# Fitting a minibinder to a bacterial ferritin/DPS domain-containing protein

The binder covered a mostly helical surface of its target, a bacterial ferritin/DPS domain-containing protein. There, a short loop led into a helix bearing both polar and nonpolar side chains, next to a hydrophobic patch near the C-terminus.

Target sequence: MTITNAFNHYLANLAVMNFKLHNLHWNVEGLQFASVHSFTEDAYNTLFKYFDDVAEIQKMYDTIPDSTLADYLKNATIKEEPAKKFTPNEVFEILKADYTALREEAADLRKACNEKDWFSSATLLEDQIAYYNKQLWFIKAILG

Starting minibinder, 84 residues: GLSPEEQLRELRSLLERMDAAAAHVLYGDKSIPNQAELEALFDALIKAGGGADTKNEKMFIMLKAQQKVARMMEELEKQIAAQQ

Predicted starting complex, target first:
């Protein structure tokens, strides 16, 4: 996979995650509603910032990032969820899988950026990996 | 001592108050009543969880504590179902 294609795959997954996190945010039910509602809100705001950052890396290297919903859905590997009710445990299990996938892609891109001497882009991806590491630590501890 | 049904009701009430405390303290929900009581509960839970300096650390401690209570409730529900 070319570095451009790898960036567009990651970008597509971040786009899907924005909508997926809103679904979880709206449709979680139960005695932890307020906490999970806010946890997912912090998550979609963070990942939407990452979405913009990743597209702007591509612009800095003179490429046009994928910019349509059709492209994102075609290229994303993270699965959407149907609009339905979720328990807090379902939300955390879904996010455990999705943050693991996002971390793997960010790590692969970070390695590719380093190999091309794109050090500022690698540093940005390292910050994203740190966020995924911390979220996965939290989620694993929550799930027990 | 309390029956399993009474323990379950107490844990449900605790979990509801923990969630309200998080909504008030961490997430700024001003519509929640008994704010002073919820702030005290929140502070006690953070202290019990080892203390925290950042919102993310506090969020983590609260979510972990809530999940522990939820698991205790699940075990009680299994006990009650087995008695029926």
């Amino acid at each position: 996979m070319t570095i451009t294609n790898a960036f567009n795959h990651y970008l597509a997954n971040l786009a899907v995650m924005n909508f997926k996190l809103h679904n979880l945010h709206w449709n979680v039910e139960g005695l932890q509603f307020a906490s999970v509602h806010s946890f997912t809100e912090d998550a979609y705001n963070t990942l939407f910032k990452y979405f913009d950052d990743v597209a702007e890396i591509q612009k800095m290297y003179d490429t046009i990032p994928d910019s349509t919903l059709a492209d994102y859905l075609k290229n994303a590997t993270i699965k959407e969820e149907p609009a339905k009710k979720f328990t807090p445990n379902e939300v955390f299990e879904i996010l455990k899988a999705d943050y693991t996938a996002l971390r793997e892609e960010a790590a692969d891109l970070r390695k590719a950026c380093n190999e091309k001497d794109w050090f500022s882009s690698a540093t940005l991806l390292e910050d994203q990996i740190a966020y995924y590491n911390k979220q996965l630590w939290f989620i694993k501890a929550i799930l027990g | 001592g309390l029956s399993p049904e009474e323990q379950l009701r107490e844990l449900r009430s605790l979990l509801e108050r923990m969630d309200a405390a998080a909504a008030h303290v961490l997430y700024g929900d001003k519509s929640i009543p008994n704010q002073a009581e919820l702030e005290a509960l929140f502070d006690a839970l953070i202290k019990a969880g080892g203390g925290a300096d950042t919102k993310n650390e506090k969020m983590f401690i609260m979510l972990k504590a809530q999940q522990k209570v939820a698991r205790m409730m699940e075990e009680l529900e299994k006990q009650i179902a087995a008695q029926q």

All structures and binding effects were computed rather than measured. Each candidate carried one swap in the binder and was compared with the incumbent, the best design up to that point.

## 1. D19L in helix 1

D19L worsened predicted affinity, and the starting design remained the incumbent. The binder's Asp19 had hydrogen-bonded to the backbone of target Phe33, Ala34 and Ser35, and to the Ser35 side chain. Leucine's side chain cannot form such bonds, a likely cause, although the candidate could not be placed reliably on the target.

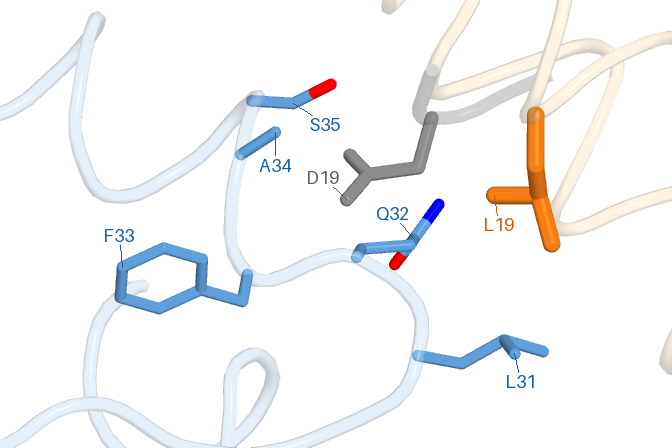
D19L, with the old side chain in gray, the new one in orange and target Leu31 through Ser35 in blue. Each close-up shows one of several predicted models, with close polar atoms joined by dashes; the text counts only contacts that most of the models share.

## 2. Y27L in helix 1

For Y27L, the prediction was improved binding, and the candidate became the incumbent. Where the binder's Tyr27 had rested against target Ser38, leucine also reached Ala34 and His37, suggesting a better fit along that helix. Binder Leu26, Asn56 and Gln67 gained contacts with target Ser38, Gln135 and Gln32, respectively, while binder Asp19 lost its bonds to Ser35 and its packing against Ala34.

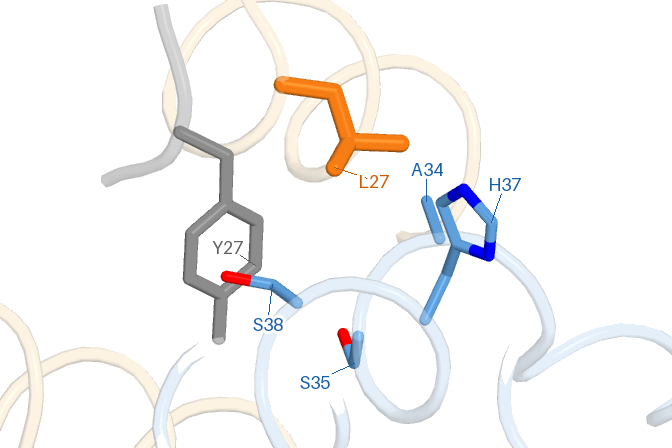
Y27L beside target Ala34, Ser35, His37 and Ser38.

## 3. D19L alongside binder Leu27

The binder bearing D19L was predicted to stick far less well than the new incumbent and was dropped. Leucine still touched target Leu31 but gave up the Gln32 contact and the hydrogen bonds to the Phe33 and Ala34 backbone. Backbone NH groups in a helix's first turn lack partners within the helix, and leucine probably left them unsatisfied.

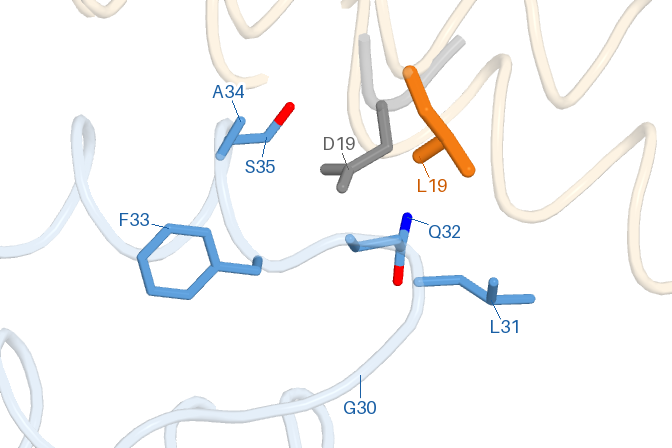
D19L with target Gly30 through Ser35.

## 4. D19N in helix 1

D19N improved predicted affinity and was carried forward. Asparagine lost the packing against target Gln32 but kept the Leu31 contact and the bonds to the Phe33 and Ala34 backbone. Elsewhere, binder Phe60 reached target Ile142, and binder Arg71 bonded to the backbone of target Leu143. The position apparently needed hydrogen bonding but no negative charge.

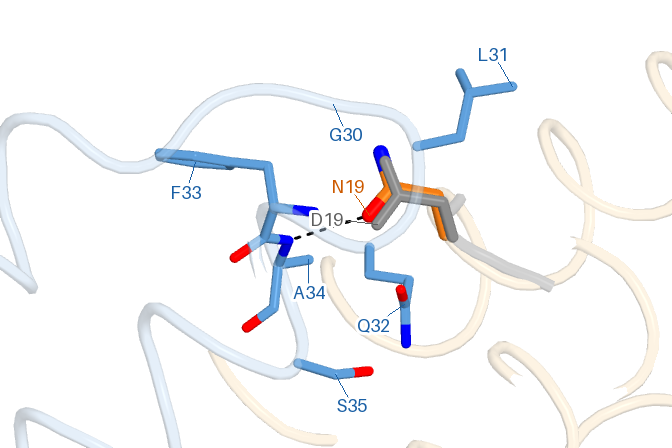
D19N with target Gly30 through Ser35.

## 5. L27Q in helix 1

With L27Q, modelled binding weakened, so the binder kept Leu27. Glutamine touched and hydrogen-bonded to target Ser38 but no longer met Ala34 or His37. Like tyrosine before it, it engaged only the serine, suggesting that leucine's broader packing was worth more than the added bond.

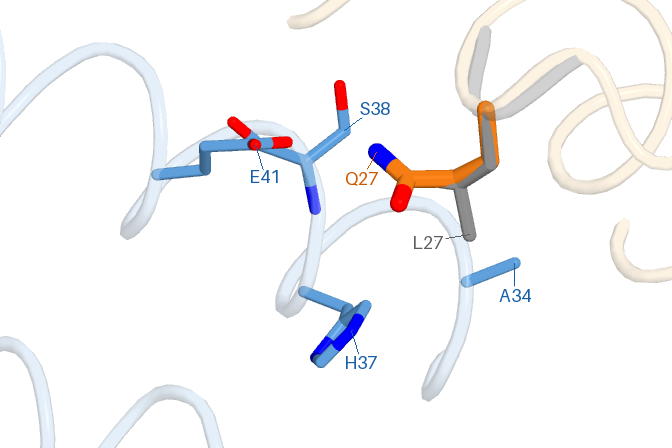
L27Q near target Ala34, His37, Ser38 and Glu41.

## 6. R12S in helix 1

The candidate carrying R12S was expected to bind far worse than the incumbent and was set aside. Arginine and serine alike only grazed target Leu31, and binder Gln66 gained a hydrogen bond to that residue's backbone. The contacts did not explain the loss.

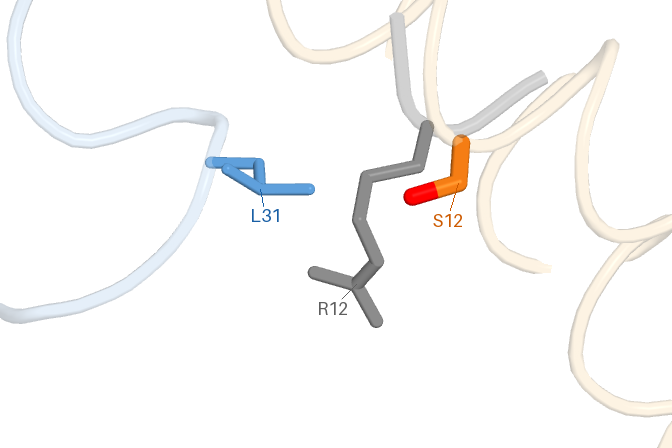
R12S and target Leu31.

## 7. R71Y in helix 3

R71Y lowered predicted affinity, and the incumbent stood. The binder's Arg71 had hydrogen-bonded to the backbone of target Ile142 and Leu143, whereas tyrosine made no lasting contact. Binder Phe60 also lost touch with Ile142. A long, positively charged donor probably suited the exposed carbonyls at the end of this target helix better than a rigid ring did.

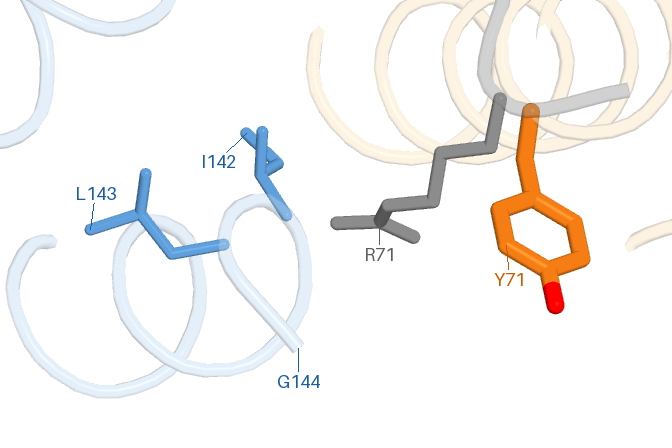
R71Y beside target Ile142, Leu143 and Gly144.

## 8. M59Q in helix 3

For M59Q, computed binding improved greatly, making this candidate the incumbent. The binder's Met59 had lain against target Ser38, Phe39 and Asp42. Glutamine preserved the Phe39 packing while hydrogen-bonding to Asp42 and to both the side chain and backbone of Ser38. Similar in length to methionine, it seemed to satisfy polar groups that had merely been covered. Binder Lys55 also regained a salt bridge to target Asp42, and binder Gln67 bonded to the backbone of target Ile142.

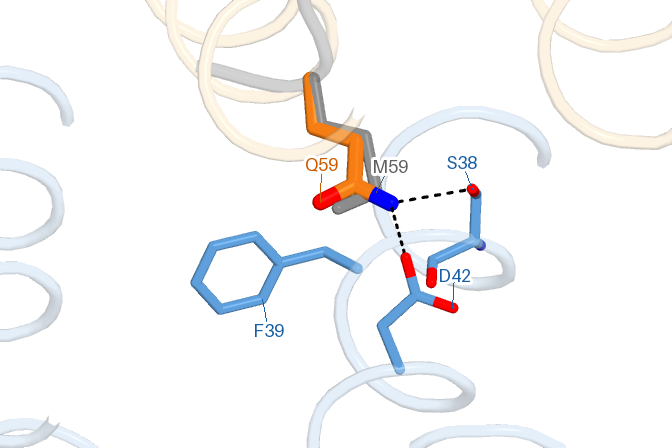
M59Q with target Ser38, Phe39 and Asp42.

## 9. Q66T in helix 3

The binder bearing Q66T was predicted to stick about as well as the incumbent, which stayed in place. Threonine kept glutamine's packing against target Gln32 and traded a hydrogen bond to Ser35 for one to Gln32. That exchange, along with packing gains and losses elsewhere, appeared to balance out.

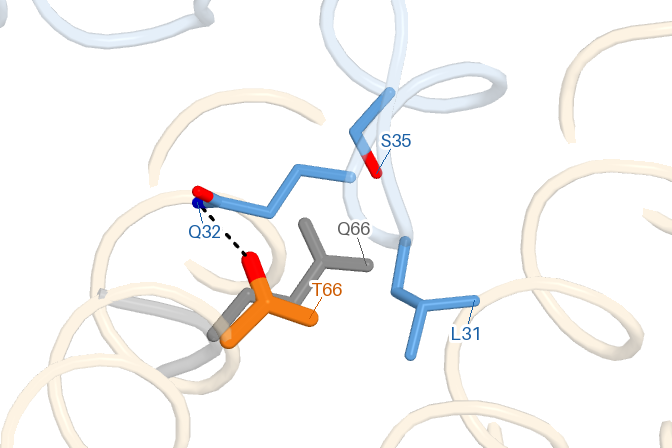
Q66T near target Leu31, Gln32 and Ser35.

## 10. A23L in helix 1

A23L sharply worsened predicted affinity and was discarded. The binder's Ala23 had only brushed target Ala34, while leucine pressed against both Phe33 and Ala34. However, binder Asn19 lost its bond to the Phe33 backbone, and binder Ala22 left target Ser35. The extra bulk probably displaced more useful neighboring interactions.

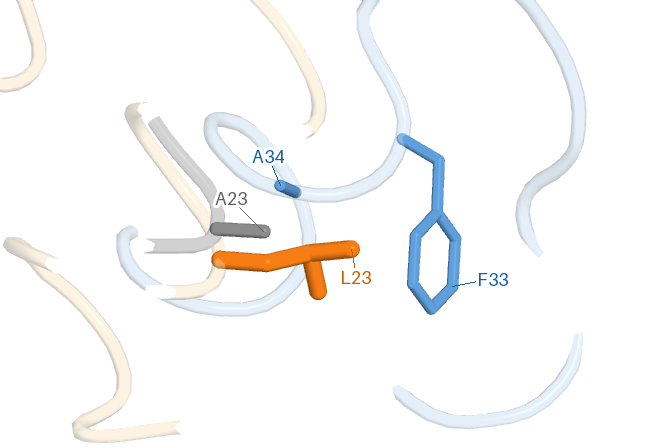
A23L beside target Phe33 and Ala34.

## 11. Q67A in helix 3

With Q67A, modelled binding was essentially unchanged, and the incumbent was retained. Alanine still touched target Ile142 but lost the Gln32 contact and the hydrogen bonds to Asn89 and the Ile142 backbone. Binder Leu63 gained contact with target Val36. The lost bonds may have offered little advantage over bonds to water.

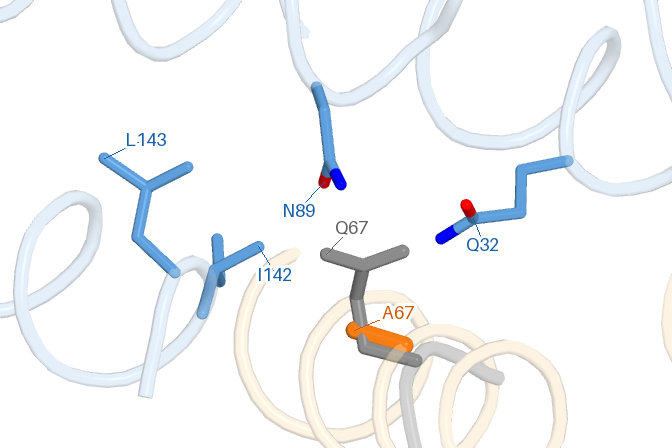
Q67A with target Gln32, Asn89, Ile142 and Leu143.

## 12. N19L in helix 1

The candidate carrying N19L was expected to bind far more weakly than the incumbent, so the binder kept Asn19. No dependable bound structure emerged. Still, leucine had now fared worse than both aspartate and asparagine, consistent with a need to hydrogen-bond to the backbone of target Phe33 and Ala34.

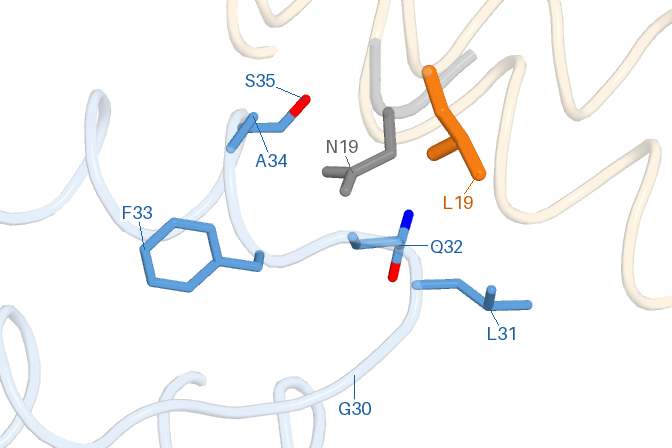
N19L with target Gly30 through Ser35.

## 13. N56M in helix 3

N56M greatly reduced predicted affinity and was not kept. Methionine preserved the contact with target Phe138 and reached Tyr131 and Lys134, but forfeited asparagine's hydrogen bond to Gln135. Binder Gln59 also lost its packing against target Phe39. The new nonpolar contacts apparently could not repay those losses.

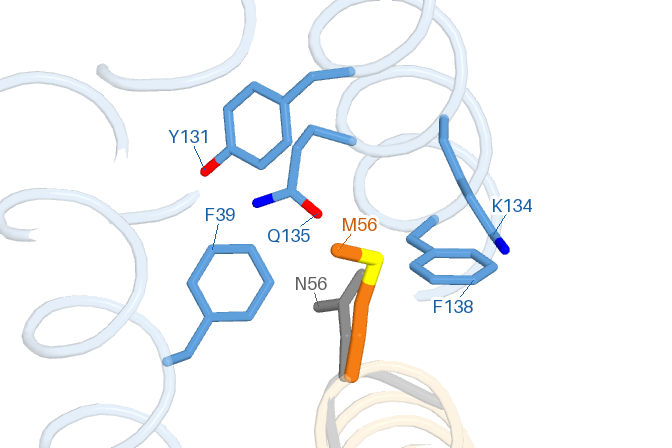
N56M among target Phe39, Tyr131, Lys134, Gln135 and Phe138.

## 14. L63F in helix 3

For L63F, the prediction was much weaker binding, and the incumbent held. The binder's Leu63 had nestled among target Ser35, Phe39, Phe92 and Ile142. Phenylalanine added Gln32, Val36 and Pro88 but lost Phe39, while binder Ala22 parted from target Ala34 and Ser35. The larger ring may have wedged the surfaces apart.

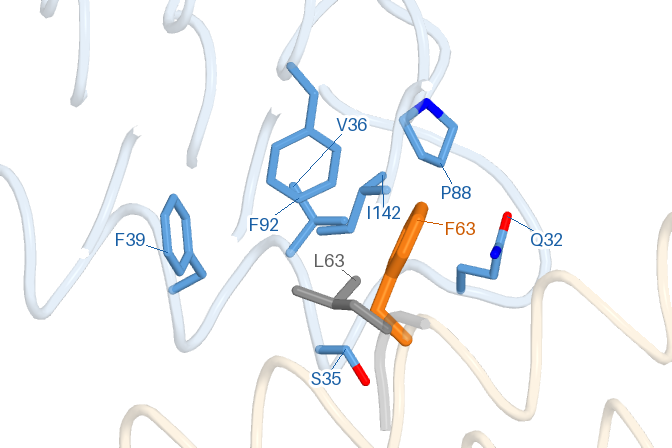
L63F among target Gln32, Ser35, Val36, Phe39, Pro88, Phe92 and Ile142.

## 15. L63H in helix 3

The binder bearing L63H was predicted to hold the target far less well than the incumbent and was dropped. Histidine hydrogen-bonded to target Gln32 and Ser35 and still touched Phe92 and Ile142, but lost Phe39. Binder Ala22 again lost its packing. Since both rings did poorly despite their different polarity, leucine's shape was probably what mattered.

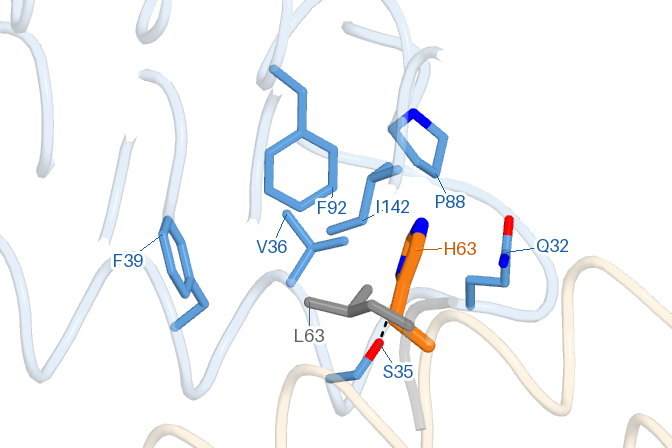
L63H among target Gln32, Ser35, Val36, Phe39, Pro88, Phe92 and Ile142.

## 16. F60S in helix 3

F60S worsened predicted affinity, leaving the incumbent unchanged. The binder's Phe60 had spanned target Phe138, Ala141 and Ile142, whereas serine reached only Phe138. The small polar side chain likely left this hydrophobic patch poorly covered, and a new hydrogen bond from binder Gln67 to target Gln32 did not appear to compensate.

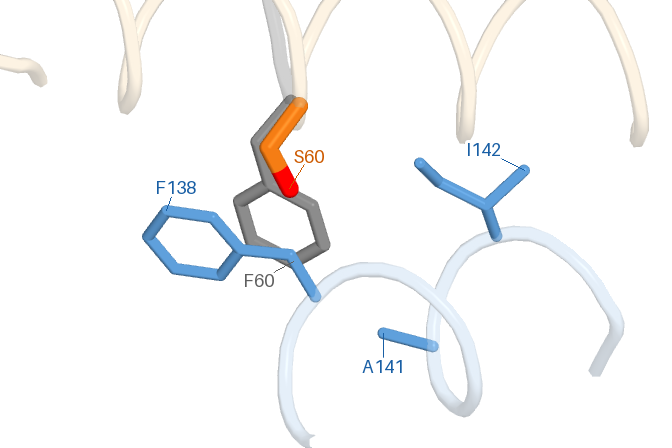
F60S beside target Phe138, Ala141 and Ile142.

## What this target wants from a binder

The best design was candidate 8, which combined Y27L, D19N and M59Q. It was predicted to bind far better than the start, with a confidently modelled interface.

Final sequence: GLSPEEQLRELRSLLERMNAAAAHVLLGDKSIPNQAELEALFDALIKAGGGADTKNEKQFIMLKAQQKVARMMEELEKQIAAQQ

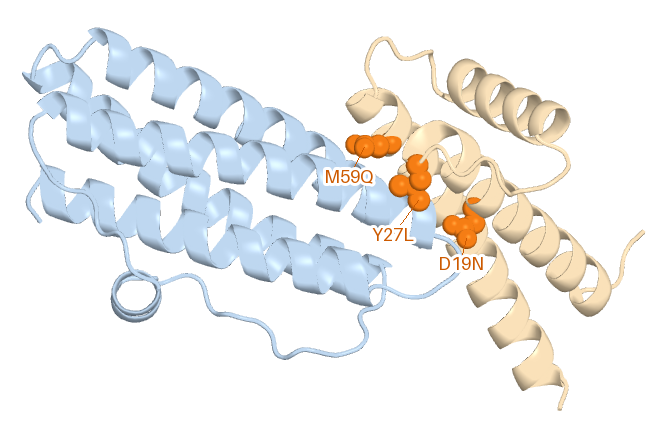
The final complex, with the target in pale blue, the binder in pale orange and the side chains changed by D19N, Y27L and M59Q as orange spheres.

On binder helix 1, the predictions favored a hydrogen-bonding side chain at position 19, with asparagine the best of those tried, to meet the backbone of target Phe33 and Ala34. They also preferred a small residue at 23 and leucine at 27 to lie along the target helix. Arginine outranked serine at 12 for reasons the contacts did not reveal.

On binder helix 3, they favored Leu63 and Phe60 against the hydrophobic surface formed by target Phe39, Phe92, Phe138 and Ile142. Around that center they preferred polar partners: binder Gln59 for target Ser38 and Asp42, Asn56 for target Gln135, and Arg71 for the target's C-terminal backbone. Binder positions 66 and 67 each tolerated a smaller residue.

The predictions argued against leucine at binder positions 19 and 23, tyrosine or glutamine at 27, methionine at 56 and 59, serine at 60, and rings at 63 and 71. Touching more of the target was no guarantee of better predicted binding, particularly when it cost neighboring residues their contacts.